Biochemist: Which surface of the target does this nanobody cover? The target is the p-Ser-HPr phosphatase from Lacticaseibacillus.

Target sequence: MDVIWDFDGTLFDTYPGMMAALREVLAGYGDTRTENELLVAAKEDSVRAILRDFTQHHPETTLAGLDQAYHAKEHATNLNPQPYPGARAALLTVVHHGGRNFLWTHRDDVAWGLLDRNNLRGMFAGGTTISMHFARKPNPESLLYLQREFGLGTHHTVVVGDRALDIDAGRAAGFATIYIDIDGLHAAPQATATADTLRAVPAVLQQMVAAGM

Starting nanobody: QVQLQESGGGLVQAGDSLRLSCAASGRTSSIFAMGWFRQAPGKEREFVAGIFLEDDFTHYADFVKGRFTISRDNVKNTVYLQMNSLKPEDTAVYYCAAMKRGGAISGPSSYDYWGQGTQVTVSS

Structural biologist: It covers a patch of helices with adjoining loops and strands, around target residues 88 to 100 and 121 to 125. Numbering runs sequentially along each chain, with no antibody scheme. All the structures and binding outcomes here are computer predictions, not measurements. Each mutant is compared with the template, the best design so far, beginning with the starting nanobody.

Biochemist: If Asp55→Ser goes into the binder's CDR2, is the complex more or less stable?

Structural biologist: Less stable, the prediction says. Asp55 hydrogen-bonds to target His96, whereas the serine mutant has no reliable bound position. A shorter, uncharged side chain may be a poorer partner for the histidine. The template keeps Asp55.

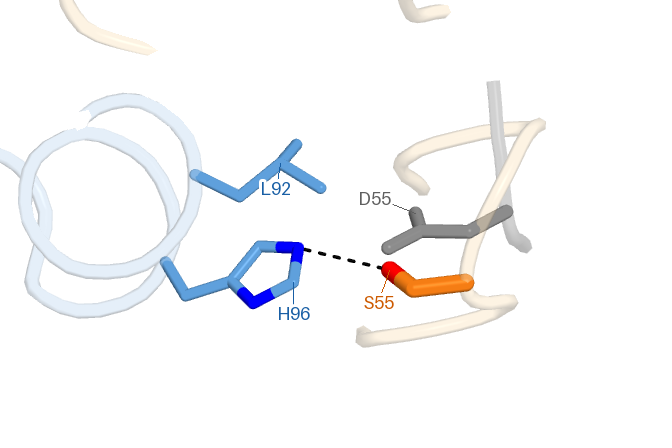
Asp55→Ser beside target Leu92 and His96, with the old side chain in gray, the new one in orange and target residues in blue. In every panel, a dashed line is a polar contact in that particular model; the text counts only contacts that most of the models share.

Biochemist: Does Phe57→Asn, in the same loop, leave binding increased, decreased or unchanged?

Structural biologist: Predicted binding is decreased. The binder's Phe57 rests against target His96, and with asparagine the nanobody cannot be placed with confidence. A small polar amide probably cannot replace the broad face of the ring, so Phe57 stays.

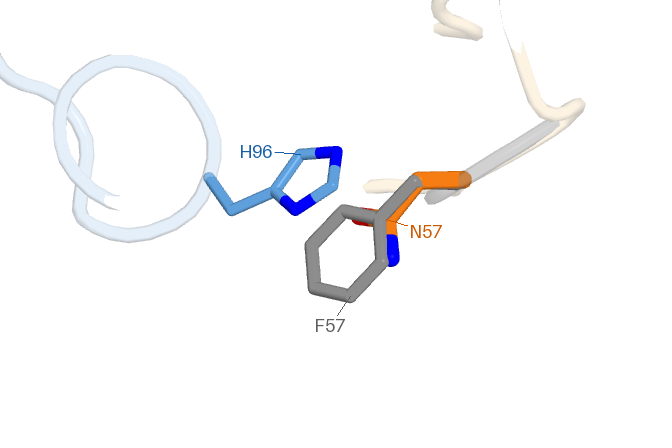
Phe57→Asn next to target His96.

Biochemist: Would you expect Phe52→Tyr and Phe57→Gly together to destabilise the complex?

Structural biologist: Yes, it is likely destabilised. In the template, Phe52 of CDR2 lies against target Val95 and His96, with Phe57 also on His96. The mutant's binding geometry is uncertain. Glycine removes one ring and tyrosine adds a hydroxyl to the other, but their effects cannot be separated here. Neither is kept.

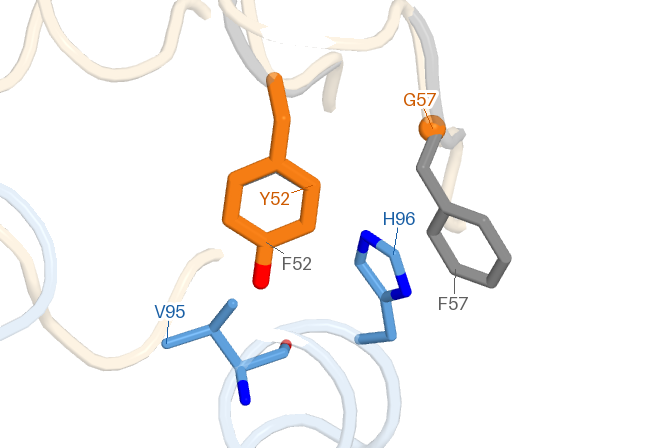
Phe52→Tyr and Phe57→Gly laid onto the template's pose, with target Val95 and His96.

Biochemist: With Arg101→Tyr in CDR3, is the complex more or less stable?

Structural biologist: It is predicted to be more stable. The binder's Arg101 lies against target Arg121, bringing two positive charges together. Tyrosine keeps that contact without the charge. The gain plausibly comes from relieving repulsion, and an aromatic ring also suits arginine's flat guanidinium group. Tyr101 enters the template.

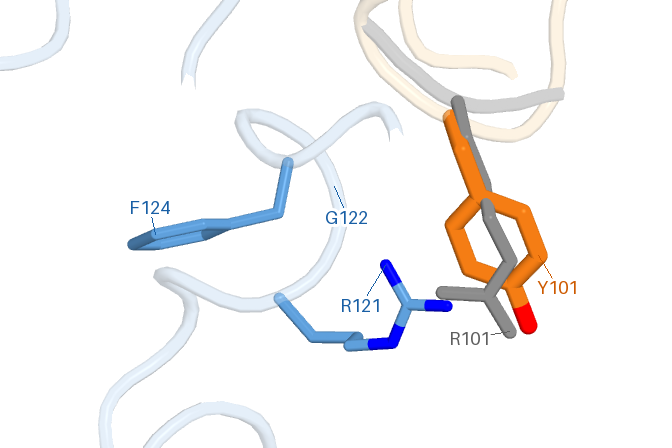
Arg101→Tyr with target Arg121, Gly122 and Phe124.

Biochemist: How would you classify the effect of Phe52→Thr on binding?

Structural biologist: As greatly decreased, in the prediction. The ring covering target Val95 and His96 is gone, and no dependable pose emerges. Threonine is probably too short and polar to cover that part of the helix. The template retains Phe52.

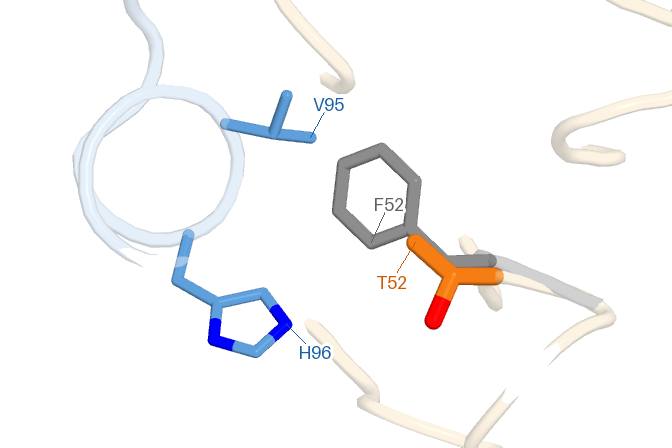
Phe52→Thr beside target Val95 and His96.

Biochemist: Would you expect Ala104→Ile, in CDR3, to destabilise the complex?

Structural biologist: No, the complex is likely stabilised. Alanine only grazes target Gly98 and Arg100, while isoleucine settles against Arg100. An arginine has a hydrocarbon stem as well as a charged tip, so a larger nonpolar neighbour may bury more surface there. Ile104 joins Tyr101 in the template.

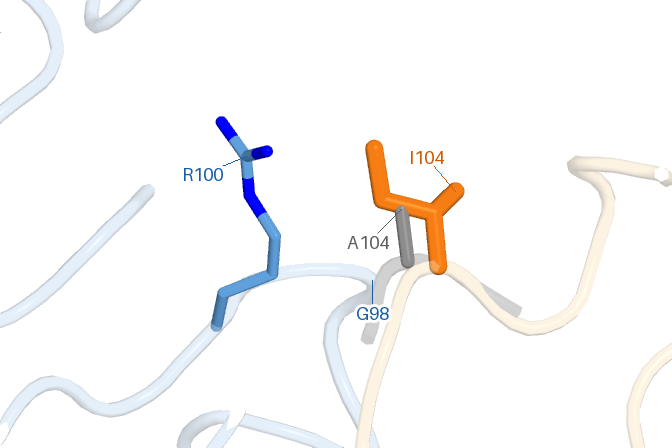
Ala104→Ile with target Gly98 and Arg100.

Biochemist: If the binder's own position 100 takes Lys100→Leu, does stability rise or fall?

Structural biologist: Computed stability falls. Lysine and leucine at this CDR3 position both make only glancing contact with target Gly122, so the contacts do not explain the loss. Lys100 stays.

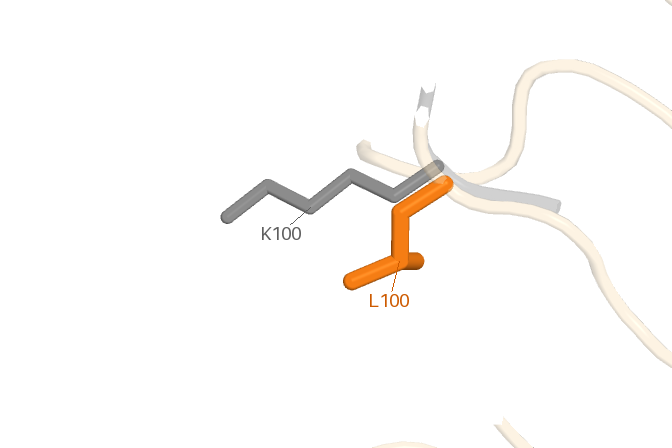
Lys100→Leu, with no target residue near enough to be drawn.

Biochemist: Is binding increased, decreased or unchanged by Tyr101→Lys?

Structural biologist: Sharply decreased, by prediction. Tyrosine's contact with target Arg121 is lost, and lysine merely brushes target Gly122, Phe124 and Ala125. Both arginine and lysine fare worse than tyrosine here, which suggests that positive charge is unwelcome beside Arg121. The template keeps Tyr101.

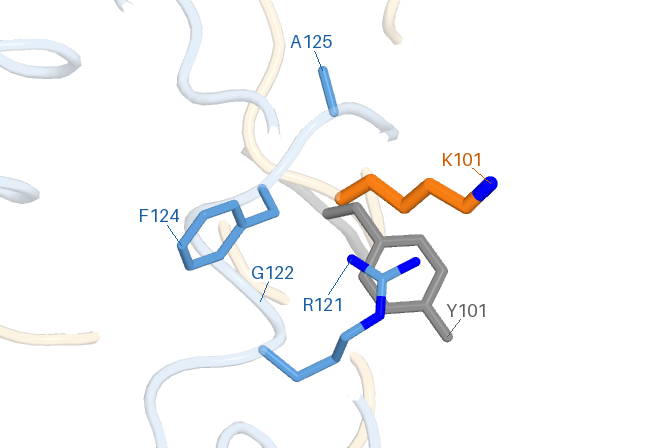
Tyr101→Lys among target Arg121, Gly122, Phe124 and Ala125.

Biochemist: Would Phe57→Leu, back in CDR2, destabilise the complex?

Structural biologist: Yes, it is likely to be strongly destabilised. Leucine still lies against target His96, so a missing contact cannot account for it. Taken with the asparagine mutant, this suggests that the histidine prefers a flat aromatic partner and that hydrophobicity alone is insufficient. Phe57 remains.

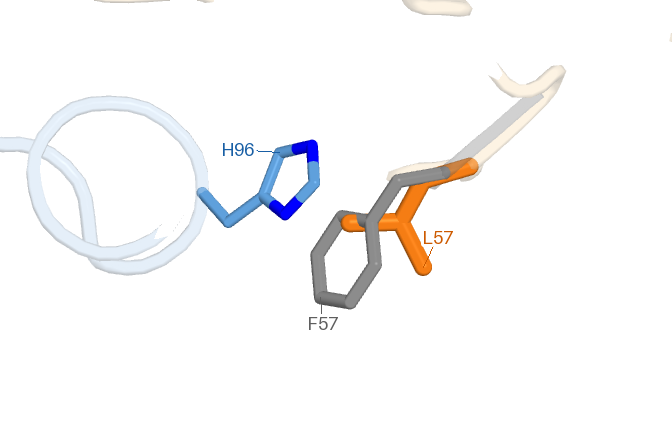
Phe57→Leu next to target His96.

Biochemist: If Ile104→Tyr and Gly107→Asp both go into CDR3, is the complex more or less stable?

Structural biologist: More stable, as modelled. Isoleucine leans on target Arg100 alone. Tyrosine lies against target Asp2, Gly99 and Arg100, and hydrogen-bonds to Asp2 and Arg100. A ring with a polar tip seems well matched to these charged strand residues.

Binder position 107 has no lasting target contact as either glycine or aspartate. The contacts therefore point towards tyrosine, but neither substitution is tried alone, so the gain belongs to the pair. Both enter the template.

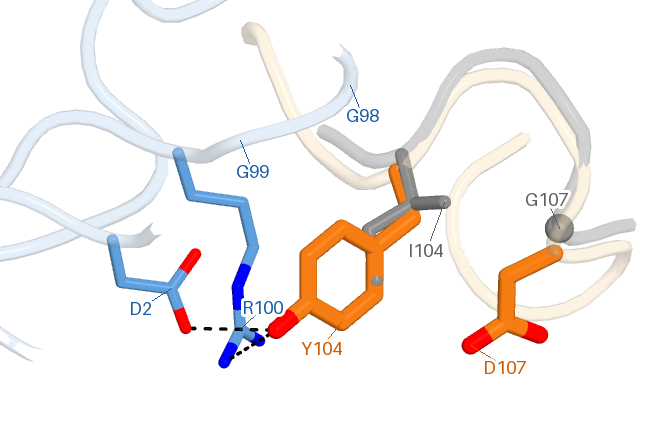
Ile104→Tyr and Gly107→Asp, with target Asp2, Gly98, Gly99 and Arg100.

Biochemist: How do you classify binding with Tyr101→Trp plus Gly102→Asp?

Structural biologist: Predicted binding is greatly decreased. In the template, Tyr101 rests on target Arg121, and the backbone of Gly102 hydrogen-bonds to the backbone of target Gly122. The mutant has no trustworthy pose. Tryptophan may be too bulky, or aspartate may not fit where the two backbones meet, and this mutant cannot distinguish those explanations. Both substitutions are dropped.

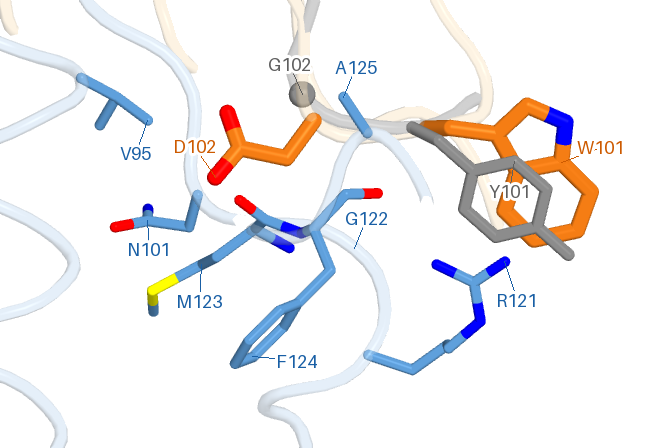
Tyr101→Trp and Gly102→Asp laid onto the template's pose, with target residues including Val95, Arg121, Gly122 and Met123.

Biochemist: Would you expect Phe32→Lys, in CDR1, to destabilise the complex?

Structural biologist: Yes, the expected loss is large. Phe32 sits on target Val95, Gly122 and Met123, a mostly nonpolar patch, and with lysine the bound arrangement becomes uncertain. Burying a charge there would probably cost its hydration and offer little in return. Phe32 stays.

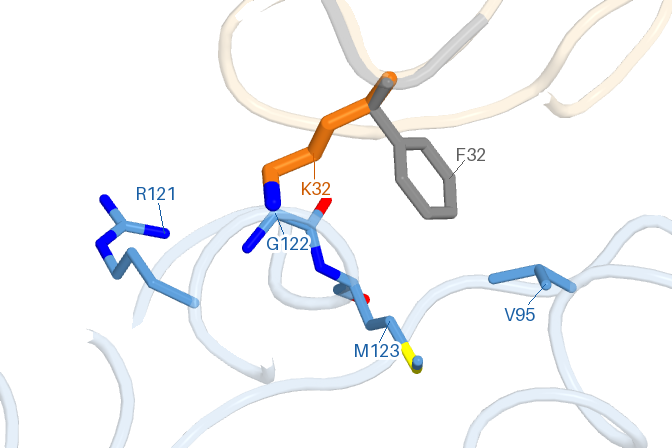
Phe32→Lys laid onto the template's pose, with target Val95, Arg121, Gly122 and Met123.

Biochemist: With Glu54→Trp in CDR2, is the complex more or less stable?

Structural biologist: Far less stable, in the prediction. The template's Glu54 forms a salt bridge with target Arg88 and lies against target Leu92 and Met123. Tryptophan touches target Arg88, Leu92 and Asn119, but cannot pair charges with the arginine. Its bulk apparently fails to make up for the lost salt bridge and Met123 contact. Glu54 is retained.

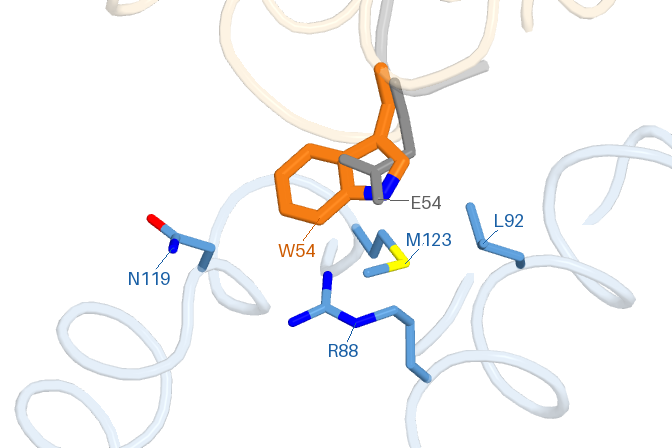
Glu54→Trp with target Arg88, Leu92, Asn119 and Met123.

Biochemist: Does Tyr104→Pro increase binding, decrease it or leave it unchanged?

Structural biologist: It is predicted to decrease it heavily. Tyrosine's hydrogen bonds to target Asp2 and Arg100 go, along with its ring, and the nanobody finds no well-defined position. Proline lacks that reach and also restricts the backbone, which may distort CDR3. The template keeps Tyr104.

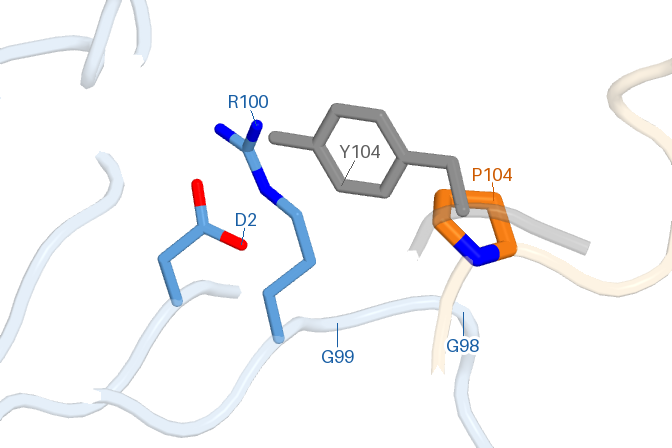
Tyr104→Pro beside target Asp2, Gly98, Gly99 and Arg100.

Biochemist: Would you expect Tyr104→Glu to destabilise the complex?

Structural biologist: Yes, it is likely destabilised by a wide margin. Glutamate could in principle pair with target Arg100, but no reliable pose supports that. It lacks the ring that covers target Asp2, Gly99 and Arg100, and Asp2 may repel it. The template is unchanged.

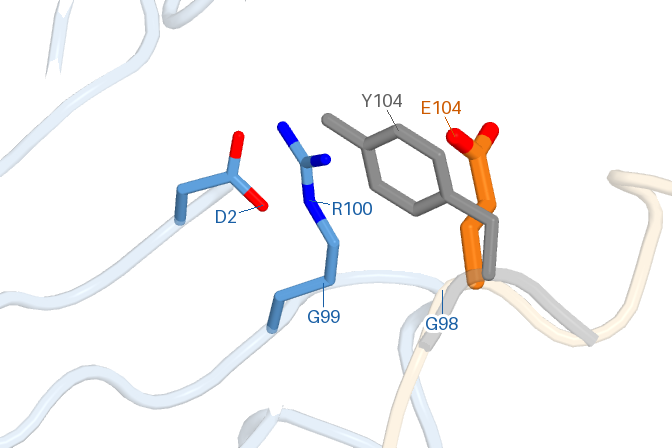
Tyr104→Glu beside target Asp2, Gly98, Gly99 and Arg100.

Biochemist: Which design comes out best overall?

Structural biologist: The one carrying Arg101→Tyr, Ala104→Tyr and Gly107→Asp relative to the start, all in CDR3. Its predicted binding is far better than the starting nanobody's, and its interface is modelled with confidence.

Final sequence: QVQLQESGGGLVQAGDSLRLSCAASGRTSSIFAMGWFRQAPGKEREFVAGIFLEDDFTHYADFVKGRFTISRDNVKNTVYLQMNSLKPEDTAVYYCAAMKYGGYISDPSSYDYWGQGTQVTVSS

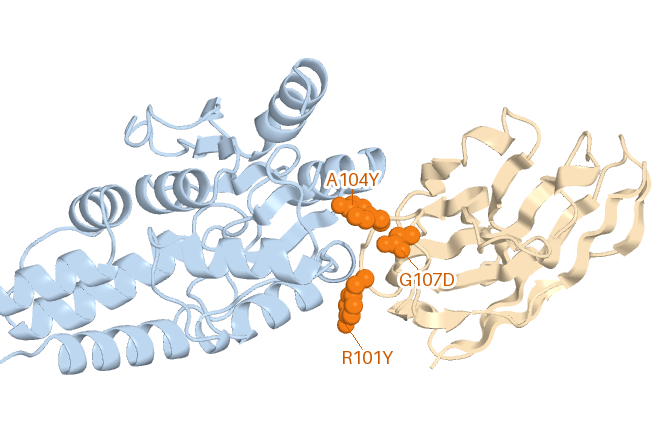
The whole final complex, with the target in pale blue, the binder in pale orange and the side chains that differ from the start as orange spheres.

Biochemist: So what does this target want from a binder?

Structural biologist: The predictions favor aromatic rings over its helical surface: binder Phe32 on target Val95, Gly122 and Met123, binder Phe52 on Val95 and His96, and binder Phe57 on His96. Polar contacts surround them, with binder Glu54 pairing with target Arg88 and binder Asp55 hydrogen-bonding to His96. Binder His59 also bonds to the His96 backbone, though no mutant tests it.

In CDR3, they favor an uncharged tyrosine at 101 against target Arg121, and another at 104 that both covers and hydrogen-bonds to target Asp2 and Arg100. Binder Gly102 supplies a backbone hydrogen bond to target Gly122, although it is never varied alone. Binder Lys100 is preferred to leucine for reasons the contacts leave open, and the contribution of Asp107 is unresolved.

They disfavor positive charge at binder positions 32 and 101, smaller nonaromatic side chains at 52 and 57, loss of the acidic groups at 54 and 55, and proline or glutamate at 104. Leucine at 57 and tryptophan at 54 both touch the target yet are predicted to bind far worse, so the favored side chain is one whose shape and charge match the residue it faces.